Student: How does a binder grip a site that mixes greasy methionines and a proline with acidic glutamates and exposed backbone?

Tutor: It has to cover the nonpolar parts while giving any polar group it buries a partner in place of water. That is the problem on this biotin carboxyl carrier protein of acetyl-CoA carboxylase, from a Candidatus Bathyarchaeota archaeon. All structures and binding effects here are model predictions, and experiments could disagree.

Student: The target sequence is: MVYTGVTSPTAAVPARTSRTAIEVVEGAVTAPMTGKIVSVKVKKGDEVKEGQVVCVLEAMKMENEITAPRSGRIKEIRVSEGTAVNEGEILLVIG

The starting nanobody is: QVQLQESGGGLVQPGGSLRLSCAASGTTISRHNLGWYRQAPGKERELVASINSAGRTGYAESVEGRFTISRDNVKNTLYLQMNSLKPEDTAMYYCRDFYTYSWGQGTQVTVSS

The two are predicted to dock like this:
């Protein structure tokens, strides 16, 4: 759901107009909060399991482990160490 | 199935306190990254407090010193203690589990005289 500054609790916030369509990619792992990537724990082609830490995001002065929501193979990585990310931004894709 | 259920919201006068609860079922939250978000009418949703897998906590500048996030592993419940409430804290409050990618349905907090 795209909001006029309101979103459902099931979506990362796009408080913006419909110009900004939320990119929907099957298997995407998205940033849960705005922050900076501290490390990326996987590379393209790696097999991962549900719950496996795939990267670490710094926000609110602490590190936050980002986990795979499902098992699969890493198809794409869109971030690297030091990358600043916004909430909802795709970090990597599991296929 | 993972479910998060918030409670504890309500109407309170400025300077008052509320404690929000987020009861989890279908998962054990003891080592999860978790957070509290809020969304005021016409505003973007914002993360106000977070607790990581190691139990370290972080806060948005607007609430630091007034809000305390905590986790009770026996009750499998996340809390937000909100003190010195201001009208600006009026919002729908949501808990989120960053490990399961789950959201609660929200609980309304209204701070008004």
């Amino acid at each position: 759901m795209v909001y006029t500054g309101v979103t459902s609790p099931t979506a990362a916030v796009p408080a913006r107009t419909s110009r900004t369509a939320i990119e929907v990619v099957e298997g995407a792992v998205t940033a849960p909060m705005t922050g900076k990537i501290v490390s990326v724990k996987v590379k393209k082609g790696d097999e991962v399991k549900e719950g496996q830490v795939v990267c670490v995001l710094e926000a609110m002065k602490m590190e936050n482990e980002i986990t795979a929501p499902r098992s699969g193979r890493i198809k794409e990585i869109r971030v690297s160490e030091g990358t600043a990310v916004n909430e909802g931004e795709i970090l990597l894709v599991i296929g | 199935q993972v479910q998060l259920q918030e409670s504890g919201g309500g109407l309170v006068q400025p300077g008052g306190s509320l404690r929000l609860s987020c009861a989890a079922s279908g998962t054990t939250i003891s080592r999860h990254n978790l957070g509290w978000y809020r969304q005021a009418p016409g505003k973007e949703r914002e993360l106000v407090a977070s607790i990581n897998s190691a139990g370290r906590t972080g806060y948005a500048e607007s609430v630091e010193g007034r809000f305390t996030i905590s986790r009770d592993n026996v009750k499998n419940t996340l809390y937000l203690q909100m003190n010195s409430l201001k009208p600006e804290d009026t919002a729908m409050y949501y808990c989120r589990d960053f490990y399961t990618y789950s959201w609660g349905q929200g609980t309304q907090v209204t701070v008004s005289s």

Where do they meet?

Tutor: Numbering runs sequentially along each chain, with no antibody scheme. Binder N33 in CDR1, N52 in CDR2 and Y101 in CDR3 hydrogen bond to the backbone of target E65, E63 and T67, respectively. Binder F98 rests against target P32 and M33, and framework residues add further contacts. Every replacement is in the binder, and each design is built on and compared with the best design so far.

Student: Is N33G/I51L/N52R/S53R predicted to bind more tightly or more loosely than the start?

Tutor: Far more loosely, by prediction. It loses the amides of N33 and N52, which bond to target backbone, while CDR2 residues I51 and S53 only graze the target. No reliable binding mode emerges, so the new contacts are unknown.

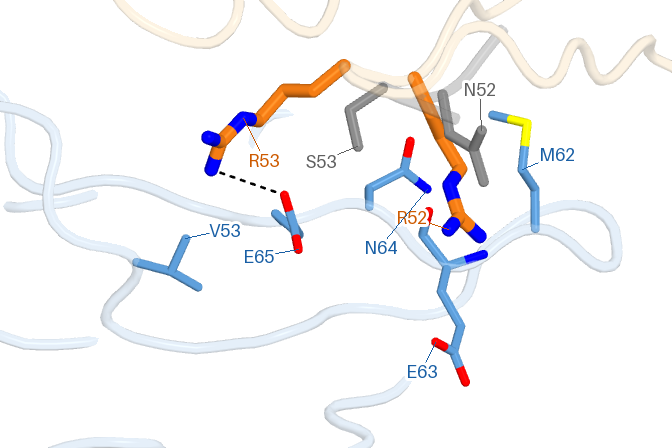
Replacements N52R and S53R near target M62, E63 and E65, with old side chains in gray, new ones in orange and target residues in blue. The close-ups each come from a single predicted structure, whose polar contacts are dashed; the description keeps to bonds found in a majority of the models.

Student: Is G58F/Y59K/Y99L/Y101T expected to strengthen binding?

Tutor: No, it is predicted to weaken it. In CDR3, Y99 lies against target G51 and T67, and Y101 reaches target T67 and P69. Shorter side chains may not span those distances, but the placement is uncertain, and the two CDR2 replacements near target M60 could also matter.

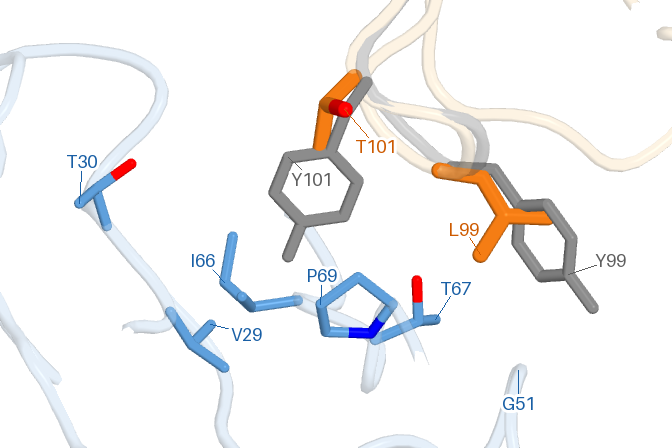
Y101T and Y99L laid onto the earlier design's pose, near target G51, T67 and P69.

Student: With S50E/I51M/N52L/Y99L, would the complex be more or less stable?

Tutor: Much less stable, as modelled, with no dependable pose. Leucine cannot form the side-chain hydrogen bond of N52, and E50 puts a charge where serine skirts target M60 and M62. Either might be costly, though neither is isolated.

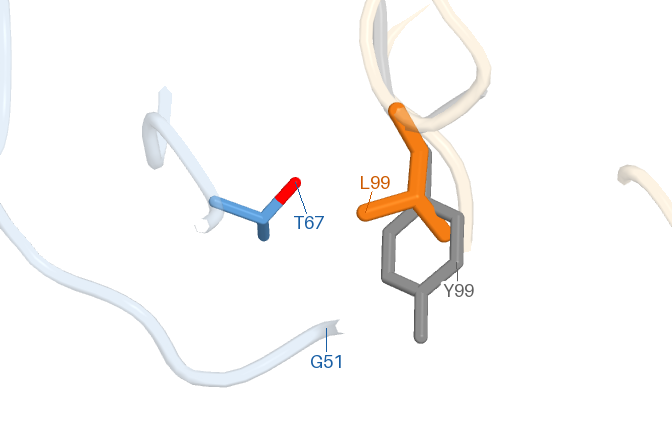
Y99L laid onto the earlier design's pose, beside target G51 and T67.

Student: N33L/S50G/Y59L/R96I: keep or toss, binding-wise?

Tutor: Keep; predicted binding improves, and this becomes the best design so far. L33 trades a hydrogen bond for packing against target M33 and N64. G50 and L59 remain marginal contacts, and I96 loses arginine's light touch on target P32 and E87. The binder repositions, and framework R45 gains a salt bridge to target E87.

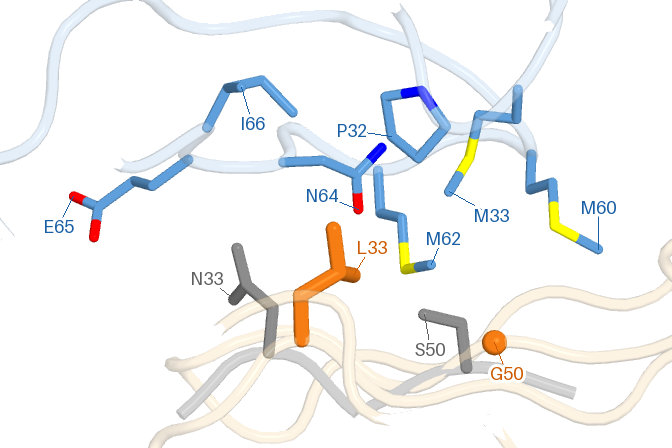
N33L and S50G near target M33, M60, M62 and N64.

Student: Does reverting L33N alone improve, impair or maintain predicted binding?

Tutor: It likely impairs it. The bond to target E65 backbone returns, but the packing against target M33 and N64 goes and the binder moves. In this setting, leucine's nonpolar contact seems worth more, so L33 stays.

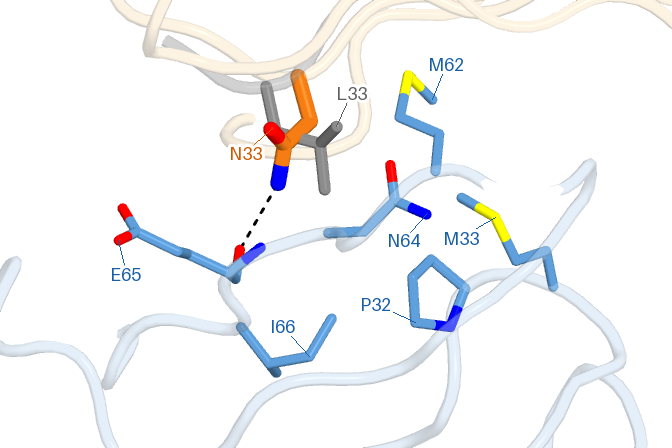
L33N beside target M33, N64 and E65.

Student: Is N52R worth synthesizing, going by predicted affinity?

Tutor: No, it is predicted to bind far worse. N52 nestles against target M62 while bonding to the backbone of target E63, and with arginine no credible complex is found. Nearby glutamates make a positive charge tempting, but this spot appears to suit a short amide.

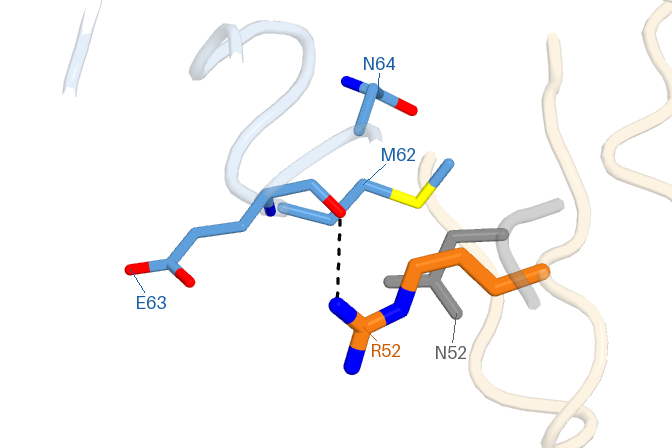
N52R beside target M62, E63 and N64.

Student: Is S53D/R56G/F98V/Y101I expected to bind more tightly or more loosely?

Tutor: Much more loosely, in the prediction. It removes the rings lying on target P32 and P69, along with Y101's hydrogen bond. D53 also brings an acid near target E65, and G56 drops a faint contact with target M62. Without a trustworthy pose, these are only candidate causes.

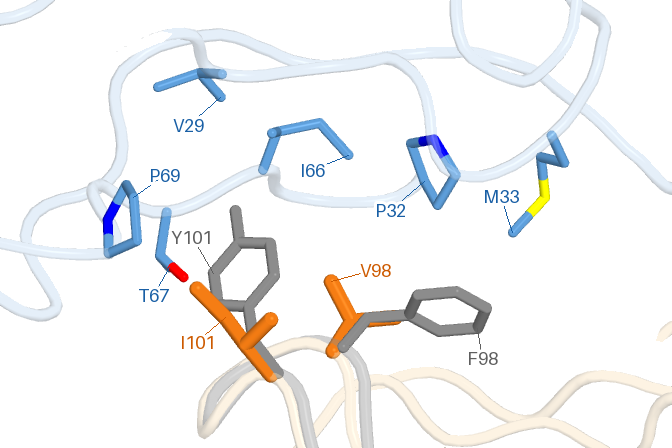
Y101I and F98V laid onto the earlier design's pose, near target P32, T67 and P69.

Student: Is L33N/L59F/Y99T expected to strengthen binding?

Tutor: Yes, by prediction, and all three are carried forward. N33 now both bonds to target E65 backbone and presses against target N64. F59 just brushes target M60, and T99 gives up most of tyrosine's contact with target G51 and T67. As the binder resettles, Y101 leaves target P69 to lie on target T30 and P32, bonding to T30's backbone. A salt bridge from binder E64 to target K61 is lost.

Student: Why does L33N fare differently here?

Tutor: Its companions presumably allow a different fit, perhaps because the smaller T99 lets CDR3 rearrange. Their separate shares are unknown.

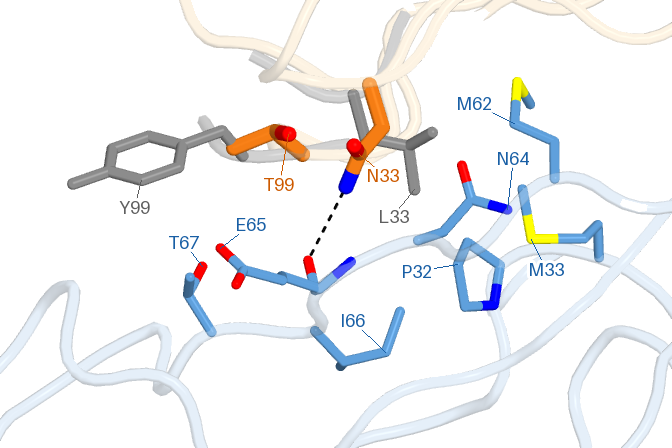
L33N and Y99T near target N64, E65 and T67.

Student: With Y101F, would the complex be more or less stable?

Tutor: Far less stable, as computed. Phenylalanine still covers target P32 but loses both the hydrogen bond and the packing at target T30. Only a hydroxyl is removed, which suggests that this group anchors the ring.

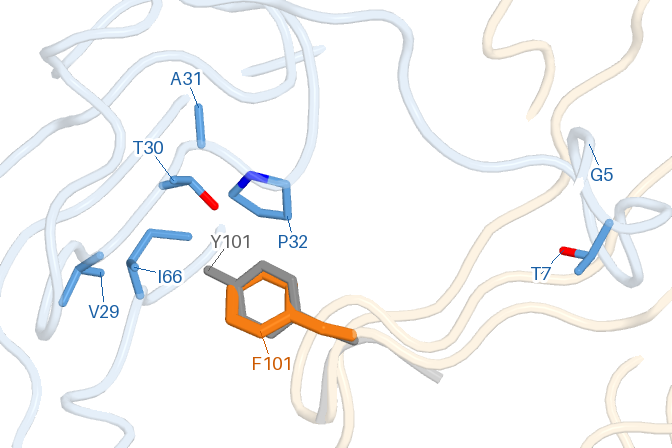
Y101F beside target T30, A31 and P32.

Student: N33R/R56Q/F98L/Y101G: keep or toss?

Tutor: Toss; predicted binding worsens sharply, and the binder finds no clear position. G101 has nothing to offer target T30, L98 removes the ring on target P32 and M33, and R33 may be too long for asparagine's place. R56 has little contact to lose.

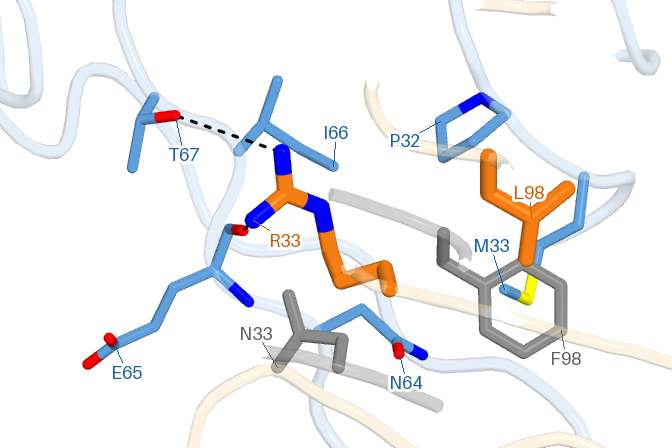
N33R and F98L near target P32, M33, N64 and E65.

Student: Does N33L/F98I/Y101N/S102Y improve, impair or maintain modelled binding?

Tutor: It likely impairs it greatly. In a shifted pose, L33 keeps target N64 but loses the backbone bond, and I98 keeps target P32 but loses target M33. Neither N101 nor Y102 makes lasting contact. Being polar is apparently not enough at 101 without tyrosine's reach.

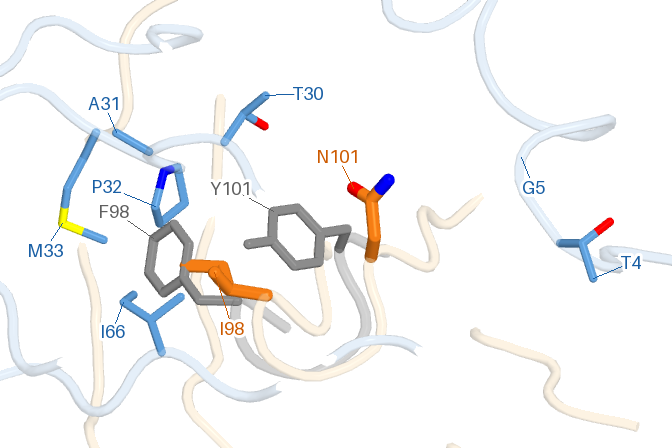
Y101N and F98I near target T30, P32 and M33.

Student: Is I51F worth making, judging by computed affinity?

Tutor: No, it is predicted to bind worse. Both side chains only skim target M62, so the contacts do not explain it. The binder does move, and the larger ring may disturb how CDR2 sits.

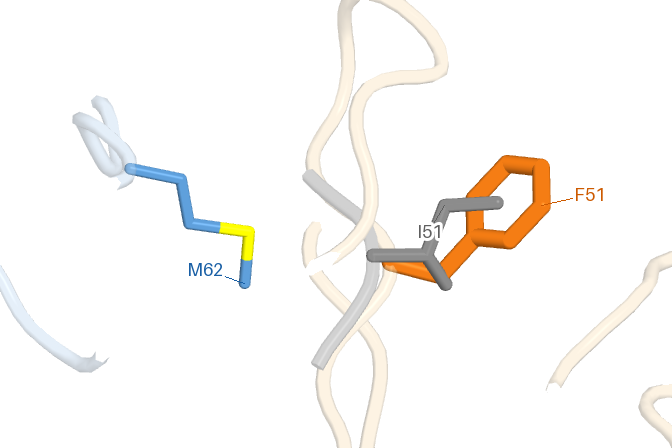
I51F near target M62.

Student: Is I51V/R56Q/G58L predicted to bind more tightly or more loosely?

Tutor: Far more loosely, according to the model, which cannot place it with confidence. All three original residues sit at the fringe of target M62, with G58 also near target M60. Leucine might crowd those methionines where glycine leaves room, but that is a guess.

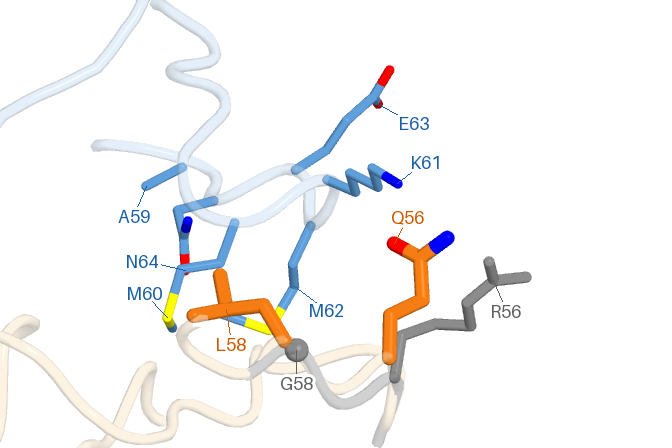
G58L and R56Q laid onto the earlier design's pose, near target M60, K61 and M62.

Student: Is G50A/I51A/F98G/Y101W expected to strengthen binding?

Tutor: No, it is predicted to weaken it greatly, and no firm pose results. G98 strips the cover from target P32 and M33, while tryptophan lacks the hydroxyl that tyrosine offers target T30. The effect of the two CDR2 alanines cannot be separated out.

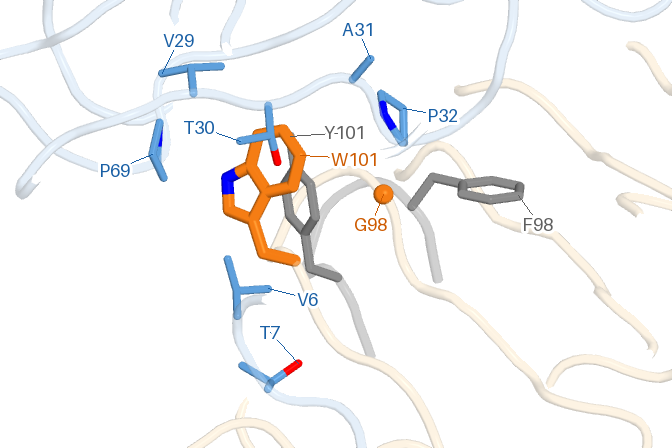
Y101W and F98G near target T30, A31 and P32.

Student: With I96R, would the complex be more or less stable?

Tutor: More stable, by prediction, so it is the best design so far. At the base of CDR3, isoleucine makes no lasting contact, whereas arginine forms a salt bridge with target E87 and a hydrogen bond to target P32 backbone. Its long, charged side chain can serve both partners. The starting R96 only grazes them, so the surrounding fit seems to matter too.

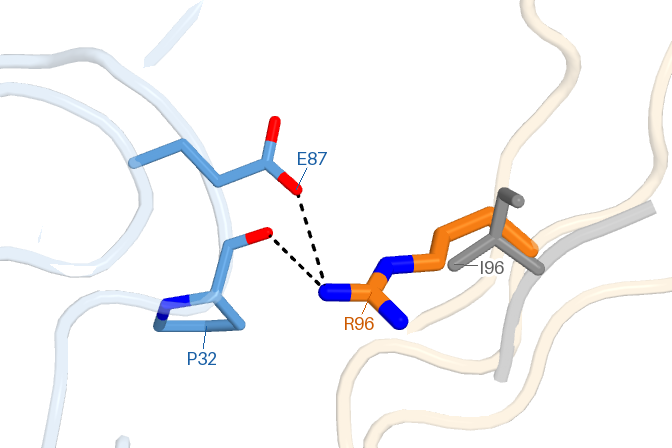
I96R beside target P32 and E87.

Student: N33T/R56E/F98V: keep or toss?

Tutor: Toss; modelled binding is much worse. T33 still meets target N64 but loses the bond to target E65. V98 touches the same target P32 and M33, though with less surface, and E56 reverses a charge at the rim of an acidic site. Each could contribute.

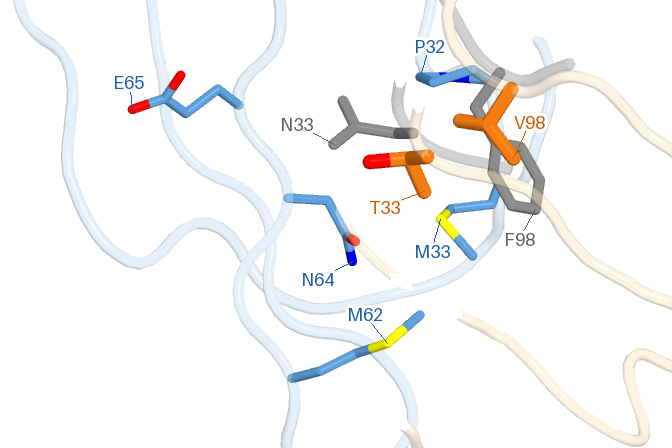
F98V and N33T near target P32, M33, N64 and E65.

Student: Does N33Y improve, impair or maintain computed binding?

Tutor: It likely impairs it severely. Tyrosine touches more, reaching target M33 and M62 as well as N64, but forfeits the bond to target E65 backbone. In this setting, the extra bulk seems a poor exchange for a well-placed amide.

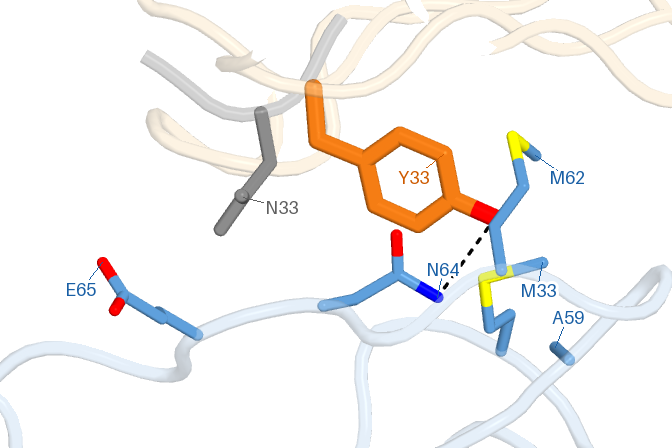
N33Y among target M33, M62, N64 and E65.

Student: Is R56K/F59D/F98I worth synthesizing, given its predicted affinity?

Tutor: No, it is expected to bind far worse, and the contacts do not show why. K56 gains packing on target M62, I98 retains target P32 and M33, and framework Y37 and L47 pick up contacts with that same pair. Possibly D59 is an unfavorable charge beside target M60, or isoleucine fits less well than a flat ring.

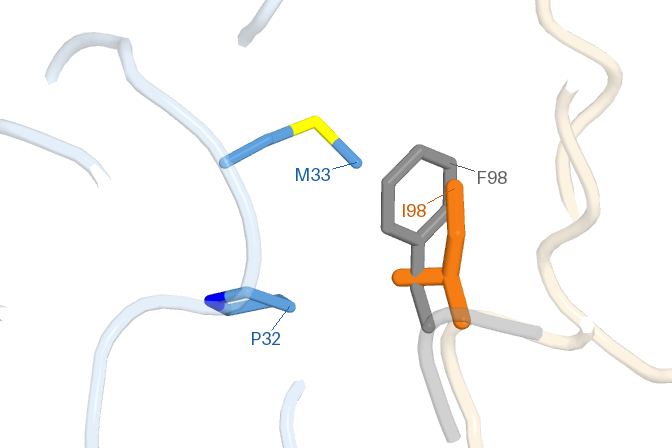
F98I against target P32 and M33.

Student: Is N33K/G50Y/G58I/Y101F expected to bind more tightly or more loosely?

Tutor: Much more loosely, by prediction, with no convincing placement. It includes Y101F, already costly alone, replaces the N33 amide, and puts bulky side chains where two glycines lie near target M60 and M62.

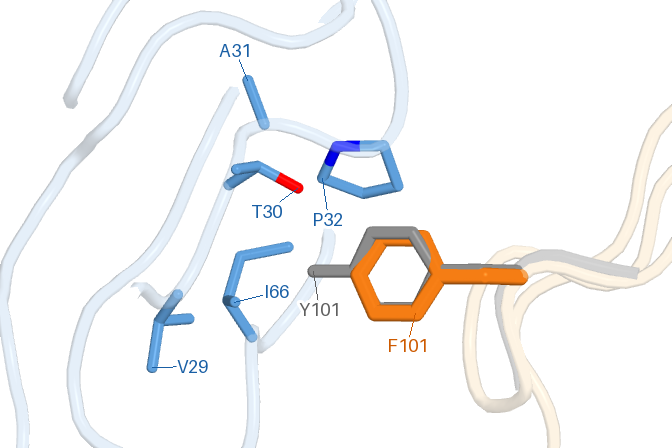
Y101F laid onto the earlier design's pose, beside target T30 and P32.

Student: Which design is best overall?

Tutor: The one made by I96R, which has a confidently modelled interface and is predicted to bind far better than the start. With N33 and R96 restored, its net replacements are S50G/Y59F/Y99T: QVQLQESGGGLVQPGGSLRLSCAASGTTISRHNLGWYRQAPGKERELVAGINSAGRTGFAESVEGRFTISRDNVKNTLYLQMNSLKPEDTAMYYCRDFTTYSWGQGTQVTVSS

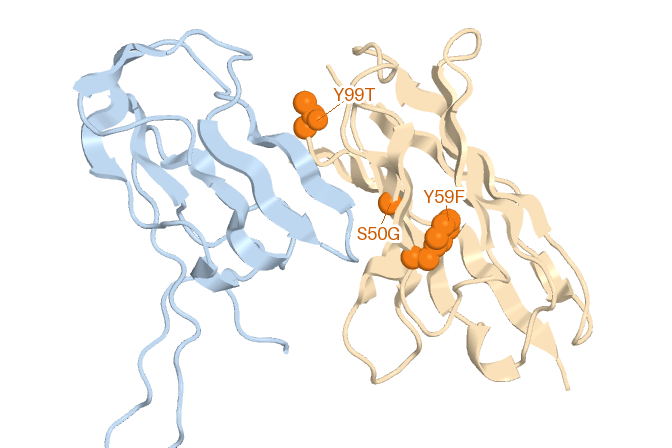
The whole final complex, with the target in pale blue, the binder in pale orange and side chains that differ from the start as orange spheres.

Student: What does this target want from a binder?

Tutor: The predictions favor side chains that bond to its backbone while packing alongside. That means short amides at binder 33 and 52, for target E65 and E63, and tyrosine at 101, for target T30 and P32. Leucine at 33 is preferred in one earlier setting, so that choice depends on the pose.

They also favor arginine at binder 96, joining framework R45 at target E87. Binder F98 covers target P32 and M33, and L47 covers target M60. Every design replacing F98 fares worse, though always with other replacements present. The three net replacements make little direct contact and may help by letting these anchors settle.

The predictions argue against removing the hydroxyl at 101, and against arginine at 52, tyrosine at 33 or phenylalanine at 51. Less certainly, they discourage bulk at 50 and 58. Touching more of this target is not enough if it costs a backbone hydrogen bond that holds the binder in place.